# Editing an antibody Fv against 4-carboxymuconolactone decarboxylase

The target is 4-carboxymuconolactone decarboxylase from Flavobacteriaceae, or possibly one domain of it. The site is a mostly helical surface, together with a short loop and the C-terminal tail.

Target sequence: MVGEDTFDRGMYVRRTVLGDAHVDRANGNKNEFNTDFQEFISHYAWGEIWTRPGLPKHSRSLITLAMLIPLNKKAEFKMHVKAAFNNGVTKDEIKEVILQSGIYCGLPAANDAMHSAEEVFTDLGIEY

Starting Fv: VH: QVQLVQSGAEVKETGESLNISCKVSGNKSIHFAVSWVRQMPGNGLEWMGRIRVAKSEANYRPSFQGHVTISADKSTSTAYLQWRSLKASDTAMYYCARKILKENKETRENIKTMIWGQGTMVTVSS VL: EIVMTQSPLTLPVTPGAPASISCRSSQSVELLPGINLLDWYLQKPGQSPQLLIYLASKRASGVPDRFSGSGSGTDFTLKISRVEAEDVGVYYCMQNLDGWDFGQGTRLEIK

Predicted complex (target, then binder):
């Protein structure tokens, strides 16, 4: 039995782990080799983790943003900035994550994250 | 109050060029995006692409790539939709639209508003 | 691109009666658990579209509470509890997960 929450979440784990280019044709790109991994992503990694009660979705978004900055995954970072606003994160909190990352991830990565966040704010219509 | 005001109706012939505009007023900054939407006579809505005004960065629906040019002038907060050579199939109503997402730090809920221009009717005769 | 399929395409309704419009997407429009990037728009005759519902179920400012949205993933429903004359027009669902894709529209008519 698949819960309502688990089967649709898998797409976003794949963006975080595999990169944006690999997700574009997920249904068209399924094959015998990758099916088990895609099902793992869909049902367990994201469906299970994001629903765990140990951290609220707000905290999970902040943690995810922080982890993506040093991974040089611009598309995934931008997707999670967009999602963060629906998990109760504010733009000031995103700013704090990026500032913190400058200390531990380096200024070039933090600078790229700042520009990426601004692009998302522009696209969403959030004033800054 | 943010408003999108489009240029007036156009009557053209096939092969002619055309540039229609969408002026955005009431914004606090140039950091916003404008989308263009086509509605062919008797048909539904079709997203064509969007532009980030500050950087003049456009993204297109693939079917419109190469057929139209989306551009902007940040000094006037105006977005443009341009044809180099019009076809009869370009006859349609064209809308510009802009999303506003207003943050509420206290409730942590954002409020979405979509602002549409009044539309520009383009008629292309053969 | 995500294909959005609405039903019915034409919906005649007696004034005061409820109405229900279905929208199905070819792919999930869920960004993260509980976050469905699905809008509903109304285009009244001779007017620009106007936002009714976003995030599948949140009413836009100024939209009467007789309008409600529900659904998740690939299946969504717009309901009008009591149709009024001013509700006449074409209703569109729109995904905004990646670009914008509109449904083909549902024409609501008073009979």
């Amino acid at each position: 039995m698949v819960g309502e929450d688990t089967f649709d979440r898998g797409m976003y784990v794949r963006r975080t782990v595999l990169g944006d280019a690999h997700v574009d044709r997920a249904n068209g790109n399924k094959n015998e080799f990758n099916t088990d991994f895609q099902e793992f992503i869909s049902h367990y990694a994201w469906g299970e983790i994001w629903t765990r009660p140990g951290l609220p979705k707000h905290s999970r978004s902040l943690i995810t943003l922080a982890m993506l900055i040093p991974l040089n995954k611009k598309a995934e970072f931008k997707m999670h900035v967009k999602a963060a606003f629906n998990n109760g994160v504010t733009k000031d909190e995103i700013k704090e994550v990026i500032l913190q990352s400058g200390i531990y991830c380096g200024l070039p990565a933090a600078n790229d994250a700042m520009h990426s966040a601004e692009e998302v704010f522009t696209d969403l219509g959030i004033e800054y | 109050q943010v408003q999108l005001v489009q240029s007036g109706a156009e009557v053209k012939e096939t092969g002619e060029s055309l540039n229609i505009s969408c002026k955005v007023s009431g914004n606090k900054s140039i950091h916003f995006a404008v989308s263009w939407v086509r509605q062919m006579p008797g048909n539904g809505l079709e997203w064509m692409g969007r532009i980030r005004v500050a950087k003049s960065e456009a993204n297109y629906r693939p079917s419109f790539q190469g057929h139209v040019t989306i551009s902007a002038d940040k000094s006037t907060s105006t977005a443009y939709l341009q044809w180099r050579s019009l076809k009869a199939s370009d006859t349609a109503m064209y809308y510009c639209a802009r999303k506003i997402l207003k943050e509420n730090k206290e409730t942590r809920e954002n409020i979405k508003t979509m602002i549409w221009g009044q539309g520009t009717m383009v008629t292309v005769s053969s | 691109e995500i294909v959005m399929t609405q039903s019915p395409l034409t919906l005649p309704v007696t004034p005061g009666a409820p109405a229900s419009i279905s929208c199905r997407s070819s792919q999930s429009v869920e960004l993260l658990p509980g976050i469905n990037l699905l809008d509903w728009y109304l285009q009244k005759p001779g007017q620009s579209p106007q936002l009714l519902i976003y995030l599948a179920s949140k009413r836009a400012s100024g939209v009467p509470d007789r309008f409600s949205g529900s659904g998740s993933g690939t299946d969504f429903t717009l309901k009008i509890s009591r149709v009024e004359a001013e509700d006449v027009g074409v209703y569109y669902c729109m995904q905004n997960l990646d670009g914008w894709d509109f449904g083909q529209g549902t024409r609501l008519e008073i009979k």

Numbering is sequential along each chain. Binder residues are marked VH or VL, and contact partners without a prefix belong to the target. All structures and binding effects here are computed and would need confirming by experiment. Each candidate is compared with the incumbent, the best design so far.

## VL Pro33→Gly

VL Pro33, in CDR-L1, rests against the target's Trp50. The predicted effect of glycine here is weaker engagement than the incumbent's.

The glycine makes a backbone hydrogen bond with Thr16, but the Trp50 contact disappears, as do some VH contacts. Proline probably supplies both a nonpolar surface and useful loop stiffness.

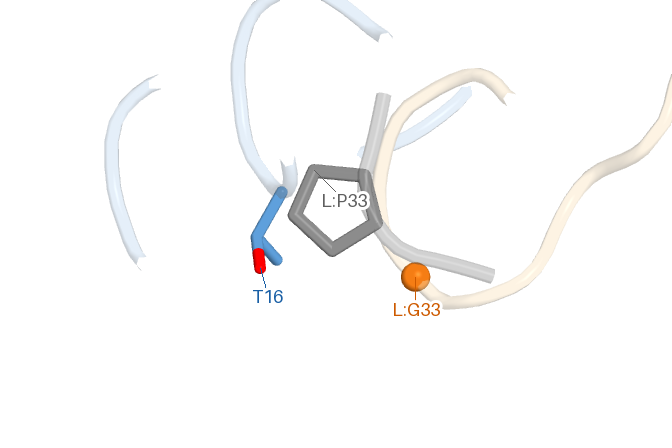
VL Pro33→Gly near Thr16, with the old binder laid onto the new pose, the old side chain gray, the new residue orange and the target blue. Only one of the repeated predictions is pictured each time, with dashes for its possible hydrogen bonds; some don't hold up in repeat predictions, and the text doesn't count them.

## VH Asn110→Phe

VH Asn110, in CDR-H3, only grazes Phe85. With phenylalanine in its place, the Fv is expected to bind less strongly.

The ring lies against Phe85 and Ile126, but the pose shifts. CDR-L1 picks up contacts while VH loses some with Gly88, Lys91 and Glu127. The bulk seems to fit only at the expense of the surrounding interface.

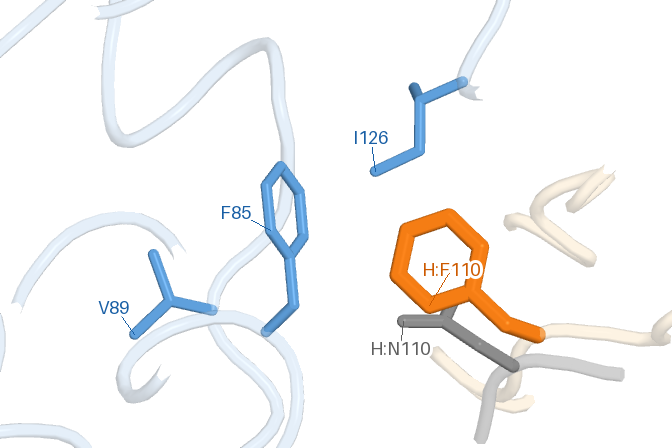
VH Asn110→Phe with target Phe85, Val89 and Ile126.

## VL Leu97→Tyr

VL Leu97, in CDR-L3, hydrogen-bonds to Lys82 through its backbone. Between the incumbent and the tyrosine candidate, neither is predicted to be the better binder.

Tyrosine merely brushes Tyr12, Met79 and Lys82, and the hydrogen bond is gone. The ring apparently finds no snug place, and the leucine stays.

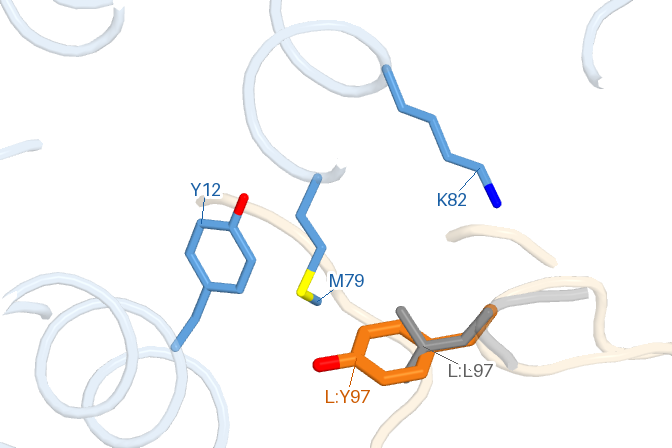
VL Leu97→Tyr with target Tyr12, Met79 and Lys82.

## VL Leu32→Arg

VL Leu32, in CDR-L1, nestles against Trp50, His80 and Ala83. Should arginine replace it, the modelled hold on the target is weaker.

Arginine leaves that patch for Thr16 and Asn86, hydrogen-bonding to the Asn86 backbone. The pose moves, and VL Leu31 loses Ala83. A long, charged side chain is likely a poor match for this largely nonpolar spot.

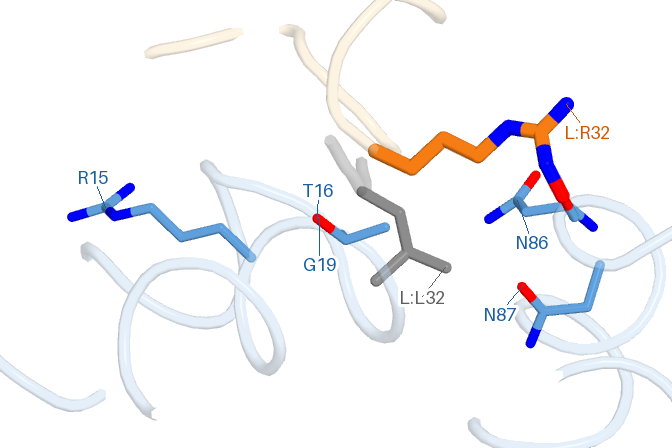
VL Leu32→Arg with target Arg15, Thr16, Gly19, Asn86 and Asn87, the old binder laid onto the new pose.

## VL Ile35→Gln

VL Ile35, also in CDR-L1, leans on Asn86. Glutamine here comes out as a predicted improvement and becomes the incumbent.

It keeps the Asn86 contact, reaches Ala83, and hydrogen-bonds to Asn86, Asn87 and the Ala83 backbone. An amide can both donate and accept hydrogen bonds, which plausibly suits this polar helix end better than a hydrocarbon does.

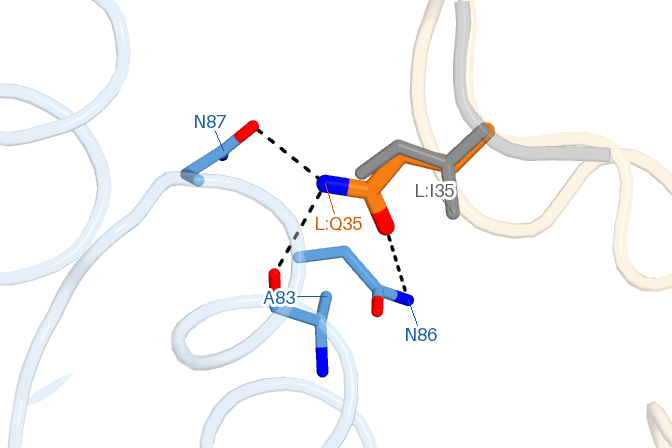
VL Ile35→Gln with target Ala83, Asn86 and Asn87.

## VH Arg108→Leu

VH Arg108, in CDR-H3, touches and hydrogen-bonds to His58 and the Gly88 backbone, and forms a salt bridge with Glu93. With leucine, computed engagement is comparable to the incumbent's.

Leucine keeps only a nonpolar contact with His58. The pose shifts, VH Lys55 pairs with Glu119, and VH Asn110 bonds to the Val89 backbone. Those gains may offset the losses. The arginine stays.

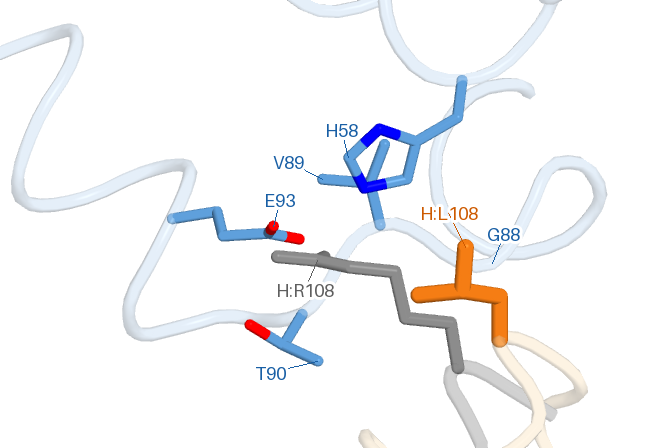
VH Arg108→Leu with target His58, Gly88, Val89, Thr90 and Glu93.

## VH Lys99→Gln

VH Lys99, in CDR-H3, lies against Leu124. Edited to glutamine, the Fv is predicted to bind more strongly, so this candidate takes over.

Glutamine retains the contact and adds a hydrogen bond to the Leu124 backbone, while VH Leu101 gains a backbone-to-backbone bond with the same residue. The lysine had no salt bridge to the target, and a neutral amide probably fits this end of the last helix better.

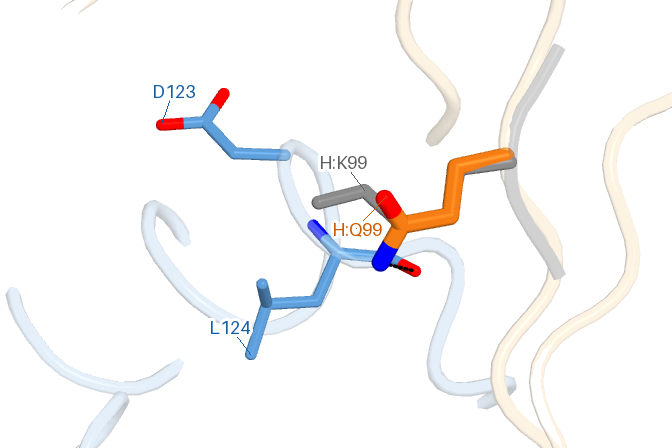
VH Lys99→Gln with target Asp123 and Leu124.

## VL Val29→Leu

VL Val29, in CDR-L1, has no consistent contact with the target. Comparing the leucine candidate with the incumbent, the prediction favors neither.

Leucine makes no lasting contact either, although VH Lys28 now touches Glu127. The position seems to lie outside the working interface, and valine is kept.

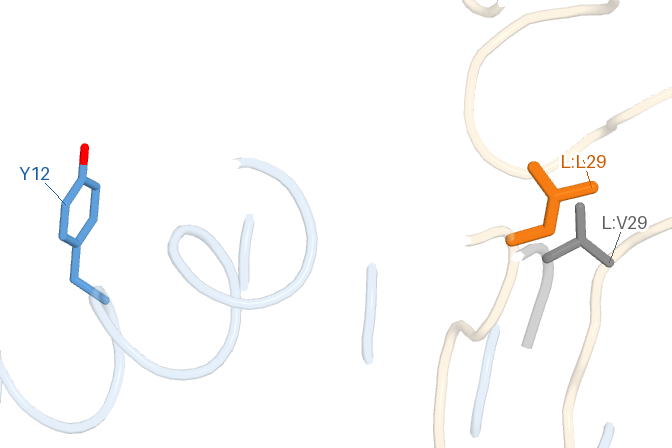
VL Val29→Leu with target Tyr12.

## VH Glu103→Asp

VH Glu103, in CDR-H3, touches Thr90 and Lys91, making both a salt bridge with Lys91 and a hydrogen bond to its backbone. With aspartate, the target is expected to be held more tightly, and the edit is carried forward.

Aspartate gives up the salt bridge but keeps the Thr90 contact and the backbone bond. VH Asn110 also gains a bond to the Val89 backbone. Perhaps the shorter side chain seats CDR-H3 better, though the contacts alone don't settle it.

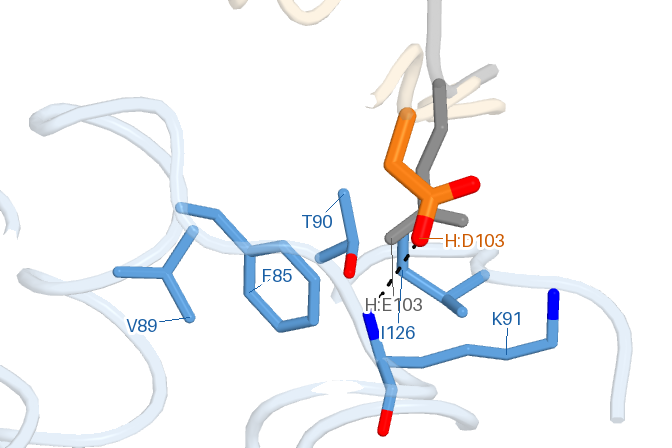
VH Glu103→Asp with target Phe85, Val89, Thr90, Lys91 and Ile126.

## VL Gln35→Ile

VL Gln35 hydrogen-bonds to Asn86, Asn87 and the Ala83 backbone, and this edit restores the starting residue. The computed result is a large regression from the incumbent.

Isoleucine touches only Asn86, and CDR-H3 loses contacts with His58, Phe85 and Thr90. That suggests the glutamine's bonds help steady the interface well beyond CDR-L1.

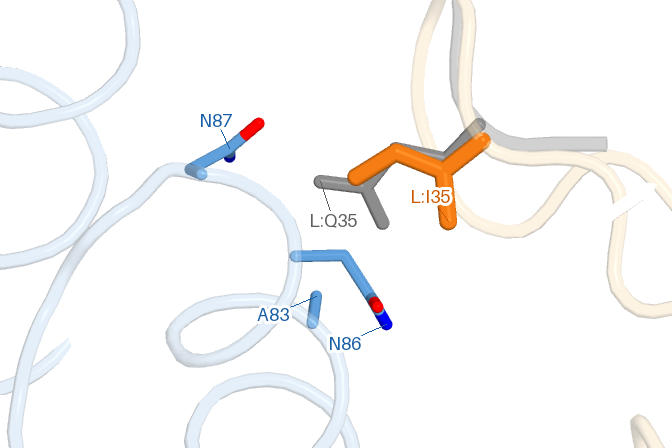
VL Gln35→Ile with target Ala83, Asn86 and Asn87.

## VH Asn110→Leu

In the incumbent, VH Asn110 now hydrogen-bonds to the backbone of Phe85 and Val89. Leucine here reduces predicted engagement.

It sits against Phe85 but cannot make those bonds, and VH Leu101 loses its own Phe85 contact. As with phenylalanine, a larger nonpolar side chain appears to disturb its neighbors, while the small amide fits beside the target's backbone.

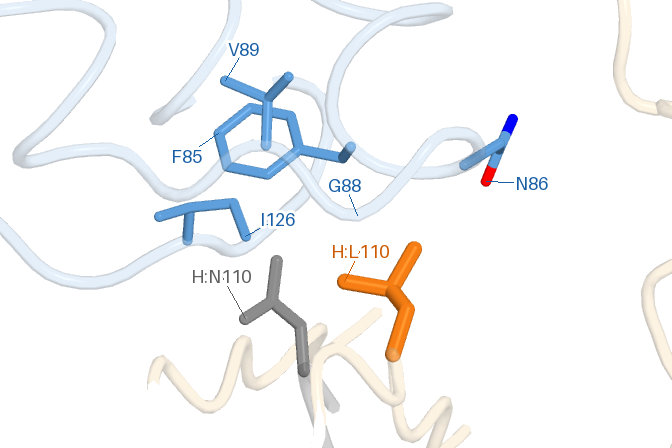
VH Asn110→Leu with target Phe85, Asn86, Gly88, Val89 and Ile126.

## VL Gln35→Leu

VL Gln35 touches Ala83 and Asn86 and hydrogen-bonds to both, as well as to Asn87. With leucine instead, the Fv is expected to bind far less strongly.

Leucine reaches Asn86 and Asn87 without bonding to either, and VH Asn110 loses its bonds to the target's backbone. Since isoleucine and leucine both fall well short despite different branching, the missing amide is the likely cause.

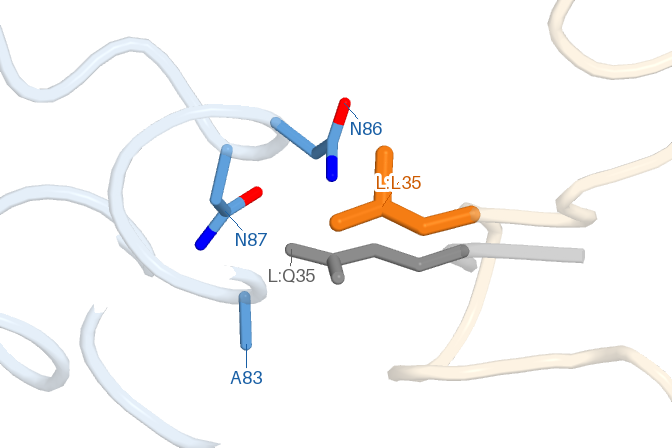
VL Gln35→Leu with target Ala83, Asn86 and Asn87.

## VL Glu30→Gln

VL Glu30, in CDR-L1, makes only glancing contact with Tyr12. The glutamine candidate and the incumbent are about level as modelled binders.

Glutamine just skims Thr16. The charge seems to matter little at this edge of the site, and glutamate remains.

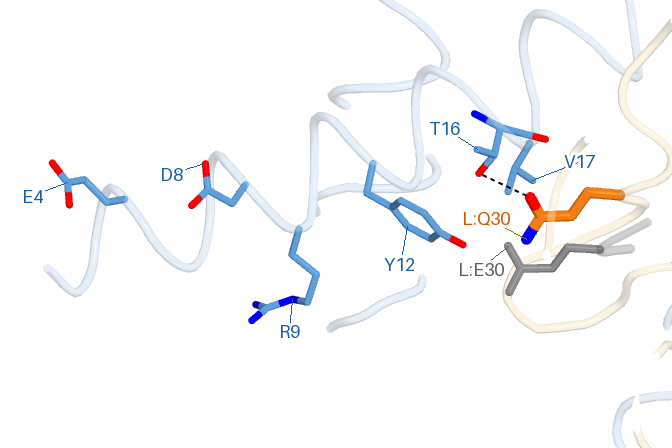
VL Glu30→Gln with target Glu4, Asp8, Arg9, Tyr12, Thr16 and Val17.

## VL Leu31→Ile

VL Leu31, in CDR-L1, fits against Met79, Lys82 and Ala83. Should isoleucine be adopted, the predicted hold on the target weakens.

Isoleucine keeps those partners and adds a hydrogen bond from its backbone to Thr16, while VL Leu37 gains a Lys82 contact. The contacts therefore don't explain the drop. Branching nearer the backbone may strain the loop, but that is a guess.

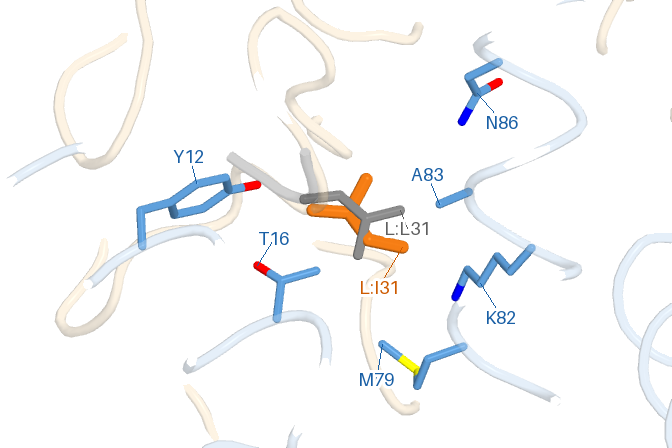
VL Leu31→Ile with target Tyr12, Thr16, Met79, Lys82, Ala83 and Asn86.

## What this target wants

The best design carries VL Ile35→Gln + VH Lys99→Gln + VH Glu103→Asp. It is predicted to bind far better than the starting Fv, with a confidently modelled interface.

Final Fv: VH: QVQLVQSGAEVKETGESLNISCKVSGNKSIHFAVSWVRQMPGNGLEWMGRIRVAKSEANYRPSFQGHVTISADKSTSTAYLQWRSLKASDTAMYYCARQILKDNKETRENIKTMIWGQGTMVTVSS VL: EIVMTQSPLTLPVTPGAPASISCRSSQSVELLPGQNLLDWYLQKPGQSPQLLIYLASKRASGVPDRFSGSGSGTDFTLKISRVEAEDVGVYYCMQNLDGWDFGQGTRLEIK

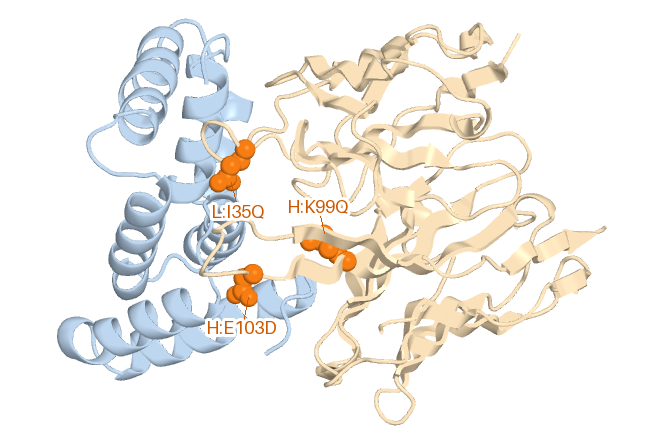
The whole final complex, with the target pale blue, the binder pale orange and the side chains that differ from the start as orange spheres.

The predictions favor small or medium polar side chains where the target's helices end and its backbone is accessible. The clearest case is VL Gln35, facing Ala83, Asn86 and Asn87. In CDR-H3, the preferred residues are VH Gln99 at Leu124, VH Asp103 at Thr90 and Lys91, and VH Asn110 at Phe85 and Val89.

On the patch formed by Trp50, Met79, His80 and Ala83, they favor the existing nonpolar VL Leu31, Leu32 and Pro33. VH Leu101 against Phe85, Leu124 and Ile126, and the salt bridges from VH Arg50 and Arg52 to Asp123, also contribute to the modelled interface but are untested. VL Val29, VL Glu30, VL Leu97 and VH Arg108 each tolerate the one substitution tried, without predicted benefit.

The predictions argue against aliphatic residues at VL position 35, bulky hydrophobes at VH position 110, and isoleucine, arginine and glycine at VL positions 31, 32 and 33, respectively. A salt bridge to Lys91 or Glu93 appears dispensable, and an extra contact is of little use if it unsettles its neighbors.